A binder for this site on a bacterial pyridoxamine 5'-phosphate oxidase N-terminal domain-containing protein faces a mixed surface, where nonpolar and aromatic side chains lie among basic residues, acidic residues and exposed backbone. All structures and binding changes described here come from computational prediction, not from laboratory measurement.

Target sequence: MDNLQQRILDIIHKPQLAALATVTEKNNPWVRYVVTVGDGNLTLRCASFVESRKVSQITNNPNVHLTCGVSNLQEMHPYLQIQGQARVATDEVERHAFWNDMLASTFTGPDDPKYCVIVIEPYRIEYCTQGSDEPEVWTK

Starting minibinder: MPLTPRQRELRELFLMYLVAMVSQLKDLPGREDGWDNLTPERKRQRFEQFFAVYERLLAEVRREEAQ

Structure prediction before any mutation:
Amino acid sequence: MDNLQQRILDIIHKPQLAALATVTEKNNPWVRYVVTVGDGNLTLRCASFVESRKVSQITNNPNVHLTCGVSNLQEMHPYLQIQGQARVATDEVERHAFWNDMLASTFTGPDDPKYCVIVIEPYRIEYCTQGSDEPEVWTK
Amino acid sequence: MPLTPRQRELRELFLMYLVAMVSQLKDLPGREDGWDNLTPERKRQRFEQFFAVYERLLAEVRREEAQ
Repeated sequence: MDNLQQRILDIIHKPQLAALATVTEKNNPWVRYVVTVGDGNLTLRCASFVESRKVSQITNNPNVHLTCGVSNLQEMHPYLQIQGQARVATDEVERHAFWNDMLASTFTGPDDPKYCVIVIEPYRIEYCTQGSDEPEVWTK
Repeated sequence: MPLTPRQRELRELFLMYLVAMVSQLKDLPGREDGWDNLTPERKRQRFEQFFAVYERLLAEVRREEAQ
């Protein structure tokens, strides 16, 4: 694992409030907040309602973009711009593996039929630091 | 009394998931259980359920830290 990949992982392995952009049927951007968690391969996951707008949009067009990492105006670095493809996972393995107690207020449990996991595979990530005019770029 | 580092992490996680819960419900346009169609009472029930989860987890962290 290279240094850049490790620095990205240091951010995403903790839960992140991310802005997740999807593409509508009319090819327009649509954005909402989600909580993502990344694994050691930089795969990102977040919970969703199966019947949500974003699930329909991802099913039709898997291209997504995310931004996260900003905490306040005085400490706006490092932050990430993430390009990826998403899929909707409704299987028991993904639901149970991702489940945590914070989801209990939204879903009745890991077997709630309304609950699914959005799995996001990044192919390009910009790591934006204060000390550089251009981001460092990770590619798959 | 100041929160411990672990308690502060739990609070930050709680705030993130609170925002995410509202965002998730707003992503259900036209549905009866979507945010814009919930009555004030049902919205209060969602917040109460959410805070109850937070309070339970916080109590658990405090017990572990007291050992």

The binder's first helix supplies most of the starting interface, with further contacts from the following loop and the second helix. Each mutant is made from, and compared with, the best design so far.

Q24I, in the first helix, is predicted to impair binding. The binder's Gln24 lies against target Phe49 and hydrogen-bonds to Lys54 and the Ala47 backbone. Isoleucine keeps the Phe49 contact, but its side chain can form neither hydrogen bond, which probably accounts for the loss. The salt bridge from binder Asp27 to target Arg32 also disappears.

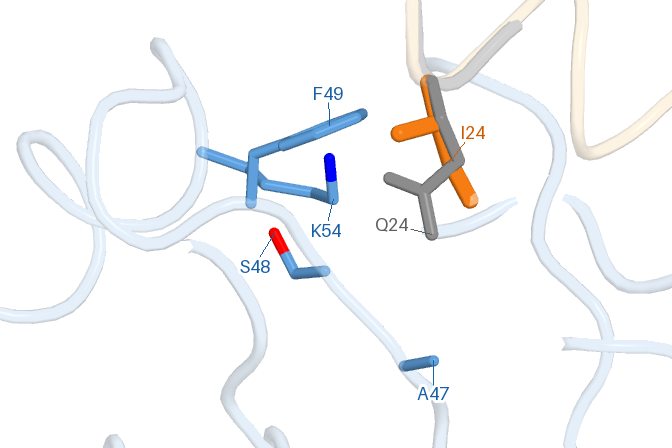
Q24I, with the old side chain in gray, the new one in orange, and target Ala47, Ser48, Phe49 and Lys54 in blue. Here and below, any dashes link polar atoms that lie close in one sampled model; a bond that most other predictions lack is treated as absent in the text.

V53N, in the second helix, leaves predicted binding about the same. The valine only grazes target Asp101, Ala104 and Ser105, whereas asparagine hydrogen-bonds to the Asp101 backbone. The new bond may merely repay the cost of taking the amide out of water, and valine stays.

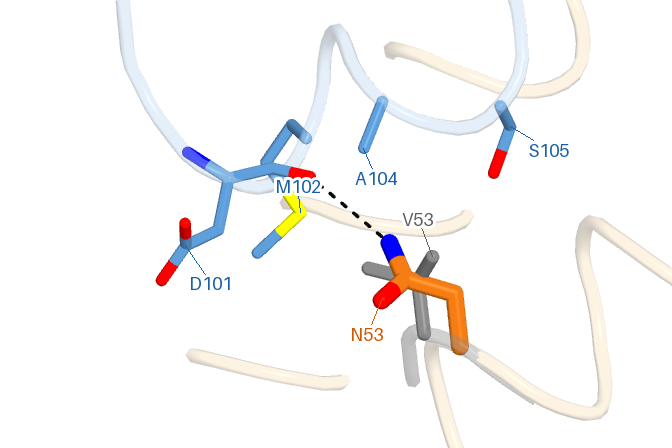
V53N beside target Asp101, Met102, Ala104 and Ser105.

D27N brings a large predicted loss. Near the end of the first helix, binder Asp27 forms salt bridges with target Arg32, Arg53 and Lys54, touches Ser52, and hydrogen-bonds to the backbone at Arg53 and Lys54. Asparagine engages only Arg53, and binder Gln24 trades its bond to target Lys54 for one to the Phe49 backbone. Since the amide is nearly the same size as the carboxylate, the missing negative charge is the likely cause.

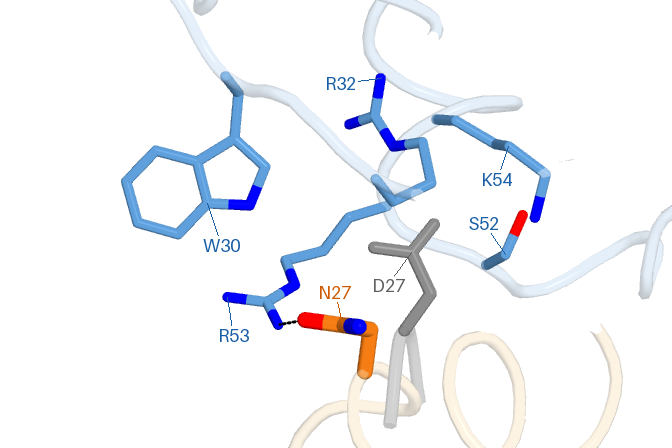
D27N among target Trp30, Arg32, Ser52, Arg53 and Lys54.

D27S is also predicted to impair binding, though less severely. Serine retains only the main-chain hydrogen bond to target Arg53, while binder Gln24 gains a bond to the backbone of target Phe49. The salt bridges are again absent, but Gln24 keeps its bond to target Lys54, which may soften the loss.

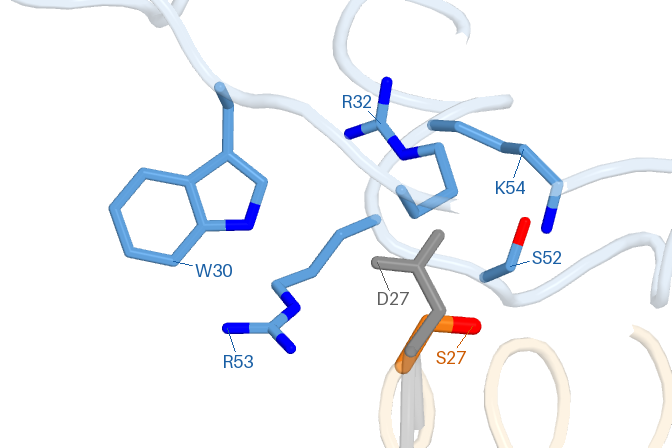
D27S with target Arg32, Ser52, Arg53 and Lys54.

In the loop, R31H gives a predicted gain and is carried forward. The binder's arginine rests against target Glu51 and forms a salt bridge with it; histidine stays against the same residue and makes a hydrogen bond. A more compact side chain may suit this loop, although the contacts alone do not explain the gain.

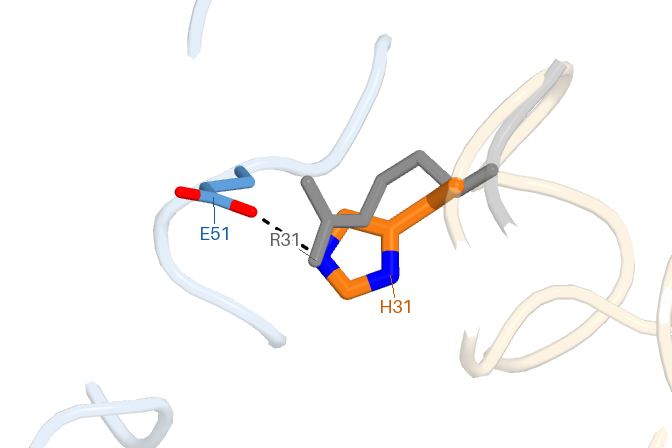
R31H next to target Glu51.

A predicted loss follows from L28N, at the end of the first helix. Binder Leu28 sits against target Phe49 and Ser52, whereas asparagine makes only glancing contact there, and neighboring Asp27 loses its own contact with target Ser52. New contacts elsewhere, including binder Ala20 with target Val35, do not compensate. A short polar amide is probably a poor cover for the Phe49 ring.

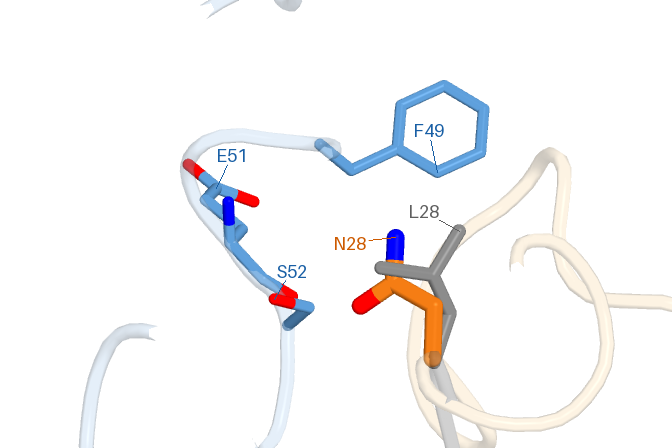
L28N beside target Phe49, Glu51 and Ser52.

F50A, in the second helix, is predicted to improve binding and joins R31H in the best design so far. Both phenylalanine and alanine touch target Ser105. With the ring gone, binder Leu10 meets target Met102 and binder Val53 settles against target Ala104, suggesting that the smaller residue lets both helices seat more closely.

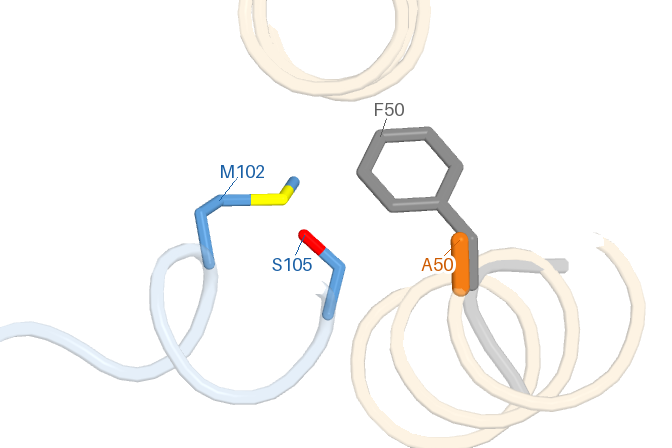
F50A with target Met102 and Ser105.

Made again on the R31H/F50A background, D27N once more causes a large predicted loss. This time asparagine preserves the hydrogen bonds to the backbone of target Arg53 and Lys54, yet the salt bridges and the close packing are gone. Those hydrogen bonds appear unable to stand in for a charge within this basic cluster.

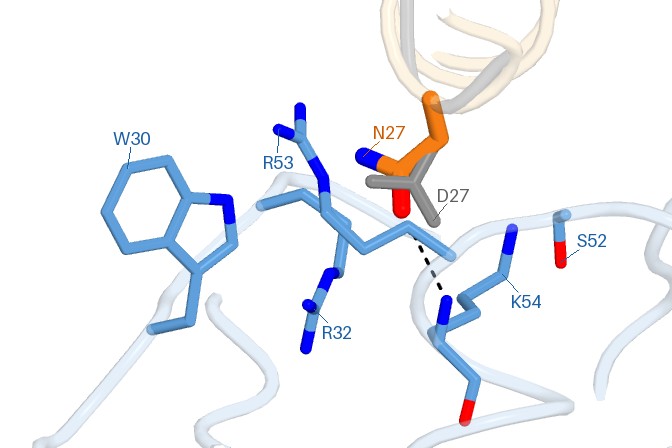
D27N amid target Arg32, Ser52, Arg53 and Lys54.

V19E makes little difference to predicted binding and is not retained. In the first helix, binder Val19 contacts target Leu17 and Tyr33, while glutamate finds no stable partner. Binder Met16 gains a contact with target Val35, which may compensate, or the valine may simply contribute little.

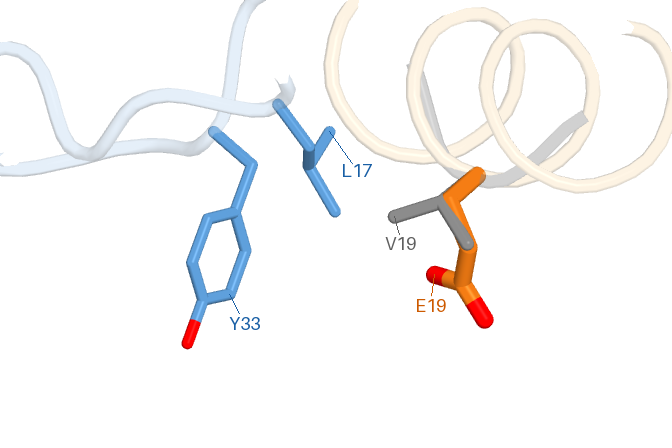
V19E near target Leu17 and Tyr33.

With H31K, predicted binding is essentially unchanged, so histidine remains. Lysine gives up the hydrogen bond to target Glu51 and only brushes that residue. The earlier advantage of histidine over arginine is therefore unlikely to rest on this bond, or simply on removing a positive charge.

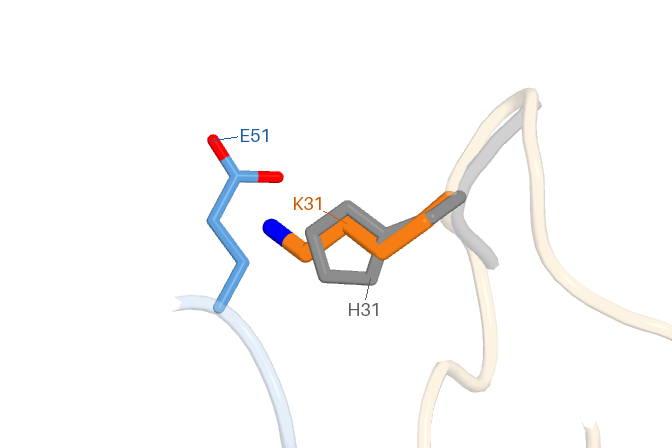
H31K next to target Glu51.

D27T is predicted to impair binding severely. Threonine touches target Arg32, keeps the main-chain bond to Arg53 and hydrogen-bonds to Lys54, and binder Met21 gains a contact with target Ser105. Like asparagine and serine, however, threonine is neutral and forms none of the aspartate's salt bridges, which again points to charge.

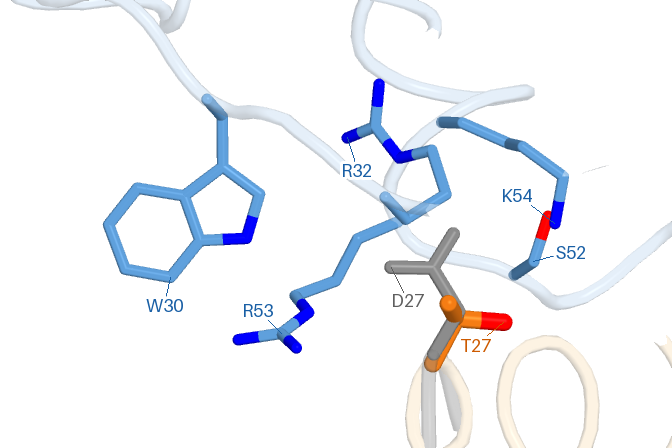
D27T among target Trp30, Arg32, Ser52, Arg53 and Lys54.

At the start of the loop, P29G yields a predicted gain and is kept alongside R31H/F50A. Proline leans on target Arg53, which glycine scarcely reaches. Binder Asp27 now packs against target Arg32 and loses its salt bridge to Arg53, while keeping those to Arg32 and Lys54. Glycine's flexibility may let the end of the helix sit more comfortably, but the contacts give no clear reason for the gain.

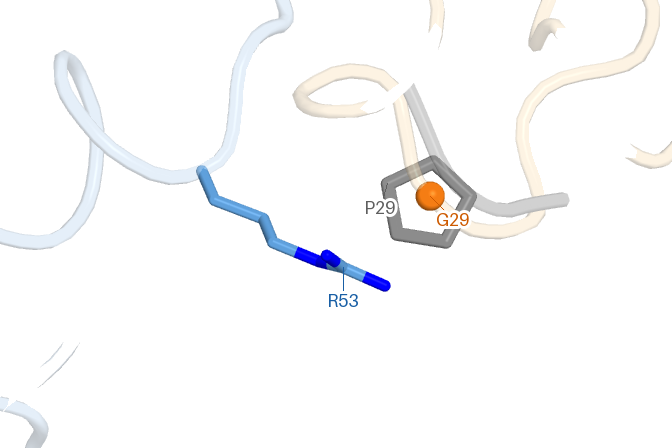
P29G beside target Arg53.

R56K, in the second helix, is predicted to be neutral and is not carried forward. The arginine only skims target Ala104, and lysine has no lasting contact, so this exchange preserves the charge and has little to disturb.

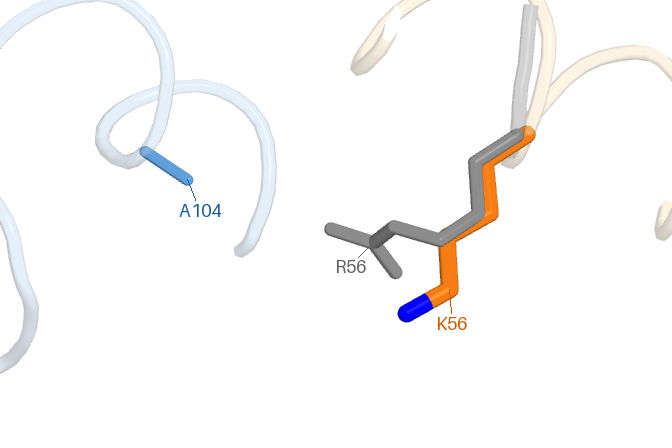
R56K near target Ala104.

M16N produces no appreciable change in predicted binding, and methionine stays. In the first helix, binder Met16 lies across target Gln16 and Leu17, while the shorter asparagine reaches only Leu17. A long nonpolar side chain seems dispensable here.

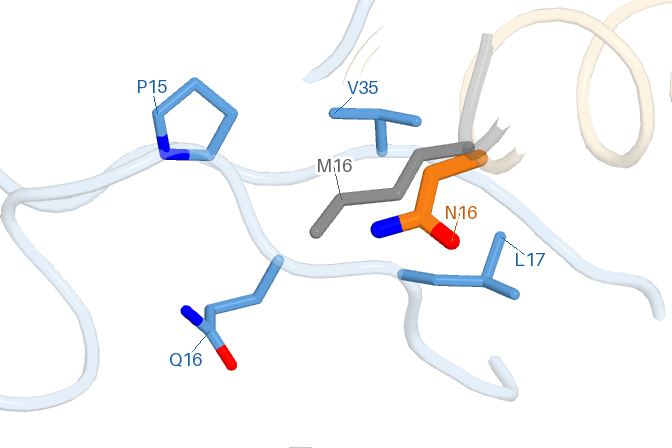
M16N with target Pro15, Gln16, Leu17 and Val35.

Predicted binding also holds about level with L28K, which is not adopted. Leucine here contacts target Phe49, Glu51 and Ser52; lysine keeps the Phe49 contact and hydrogen-bonds to the Glu51 backbone. Binder Lys26 gains a main-chain bond to target Arg53, while binder Asp27 loses its contact with target Ser52 and binder His31 its bond to target Glu51. Lysine's methylene chain can probably cover the aromatic ring in a way that asparagine cannot.

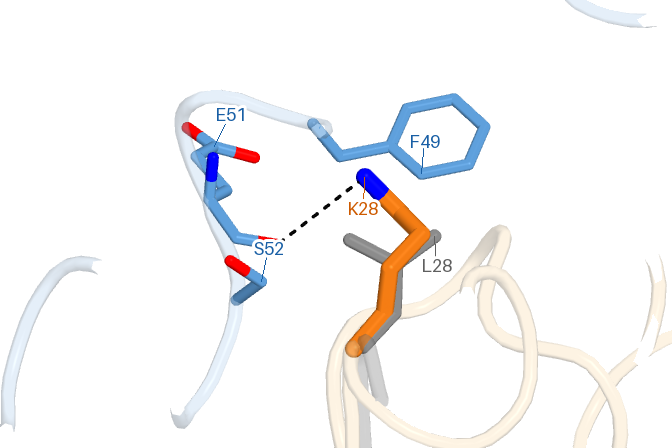
L28K beside target Phe49, Glu51 and Ser52.

The loop substitution T39S has no evident effect on predicted binding, and threonine is retained. Neither side chain makes a persistent contact with the target.

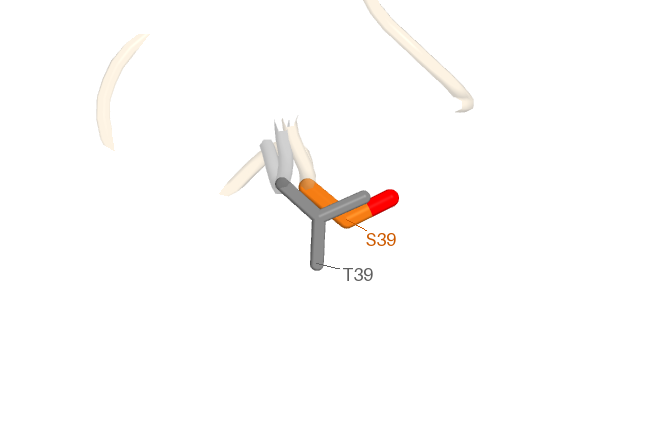
T39S, with no target residue close enough to be drawn.

L28W is predicted to impair binding. Tryptophan still meets target Phe49 and Glu51, but exchanges leucine's contact with Ser52 for one with Lys114. In the binder's loop, His31 loses its contacts with target Glu51, and Asp33 its salt bridge to target Lys114. New bonds from binder Lys26 and Asp27 to target Arg53 do not make up the difference. The bulky indole probably crowds the loop away from its partners.

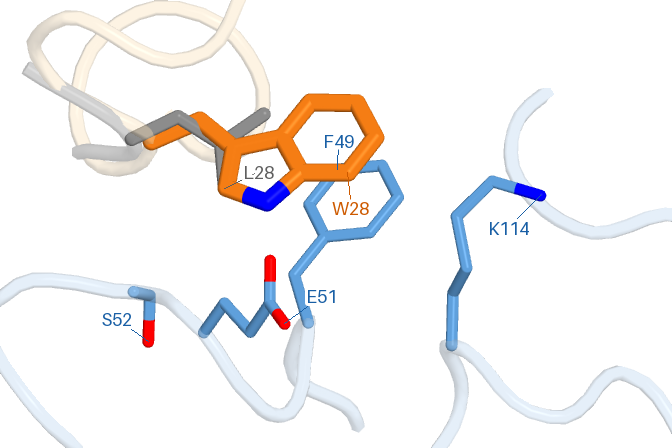
L28W with target Phe49, Glu51, Ser52 and Lys114.

The best design overall is P29G/R31H/F50A, which shows a large predicted gain over the start and has a confidently modelled interface.

Its sequence is: MPLTPRQRELRELFLMYLVAMVSQLKDLGGHEDGWDNLTPERKRQRFEQAFAVYERLLAEVRREEAQ

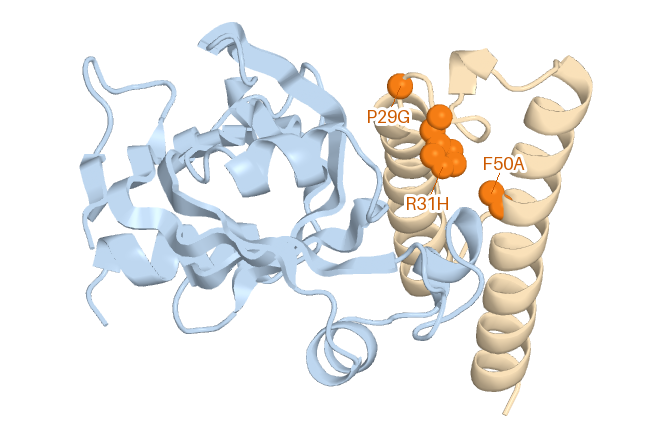
The final complex, with the target in pale blue, the binder in pale orange and the side chains that differ from the start as orange spheres.

For this target, the predictions favor a helix that places a carboxylate, binder Asp27, in the basic cluster of target Arg32, Arg53 and Lys54. Beside it they favor a hydrogen-bonding glutamine at binder position 24, and at position 28 an aliphatic chain long enough to cover target Phe49, as in leucine or lysine. Binder Leu10, Leu13, Phe14 and Tyr17 form a largely nonpolar face around target Met102, while binder Ser23 and Leu25 meet target Tyr33 and Phe49, respectively, although no mutant tests these positions.

Around this core, the predictions prefer glycine to proline at binder position 29, histidine or lysine to arginine at 31, and alanine to phenylalanine at 50. Positions 16, 19, 39, 53 and 56 each tolerate the one substitution tried. The choices to avoid, on these predictions, are a neutral residue at 27, a nonpolar one such as isoleucine at 24, and either a short polar or a very bulky side chain at 28.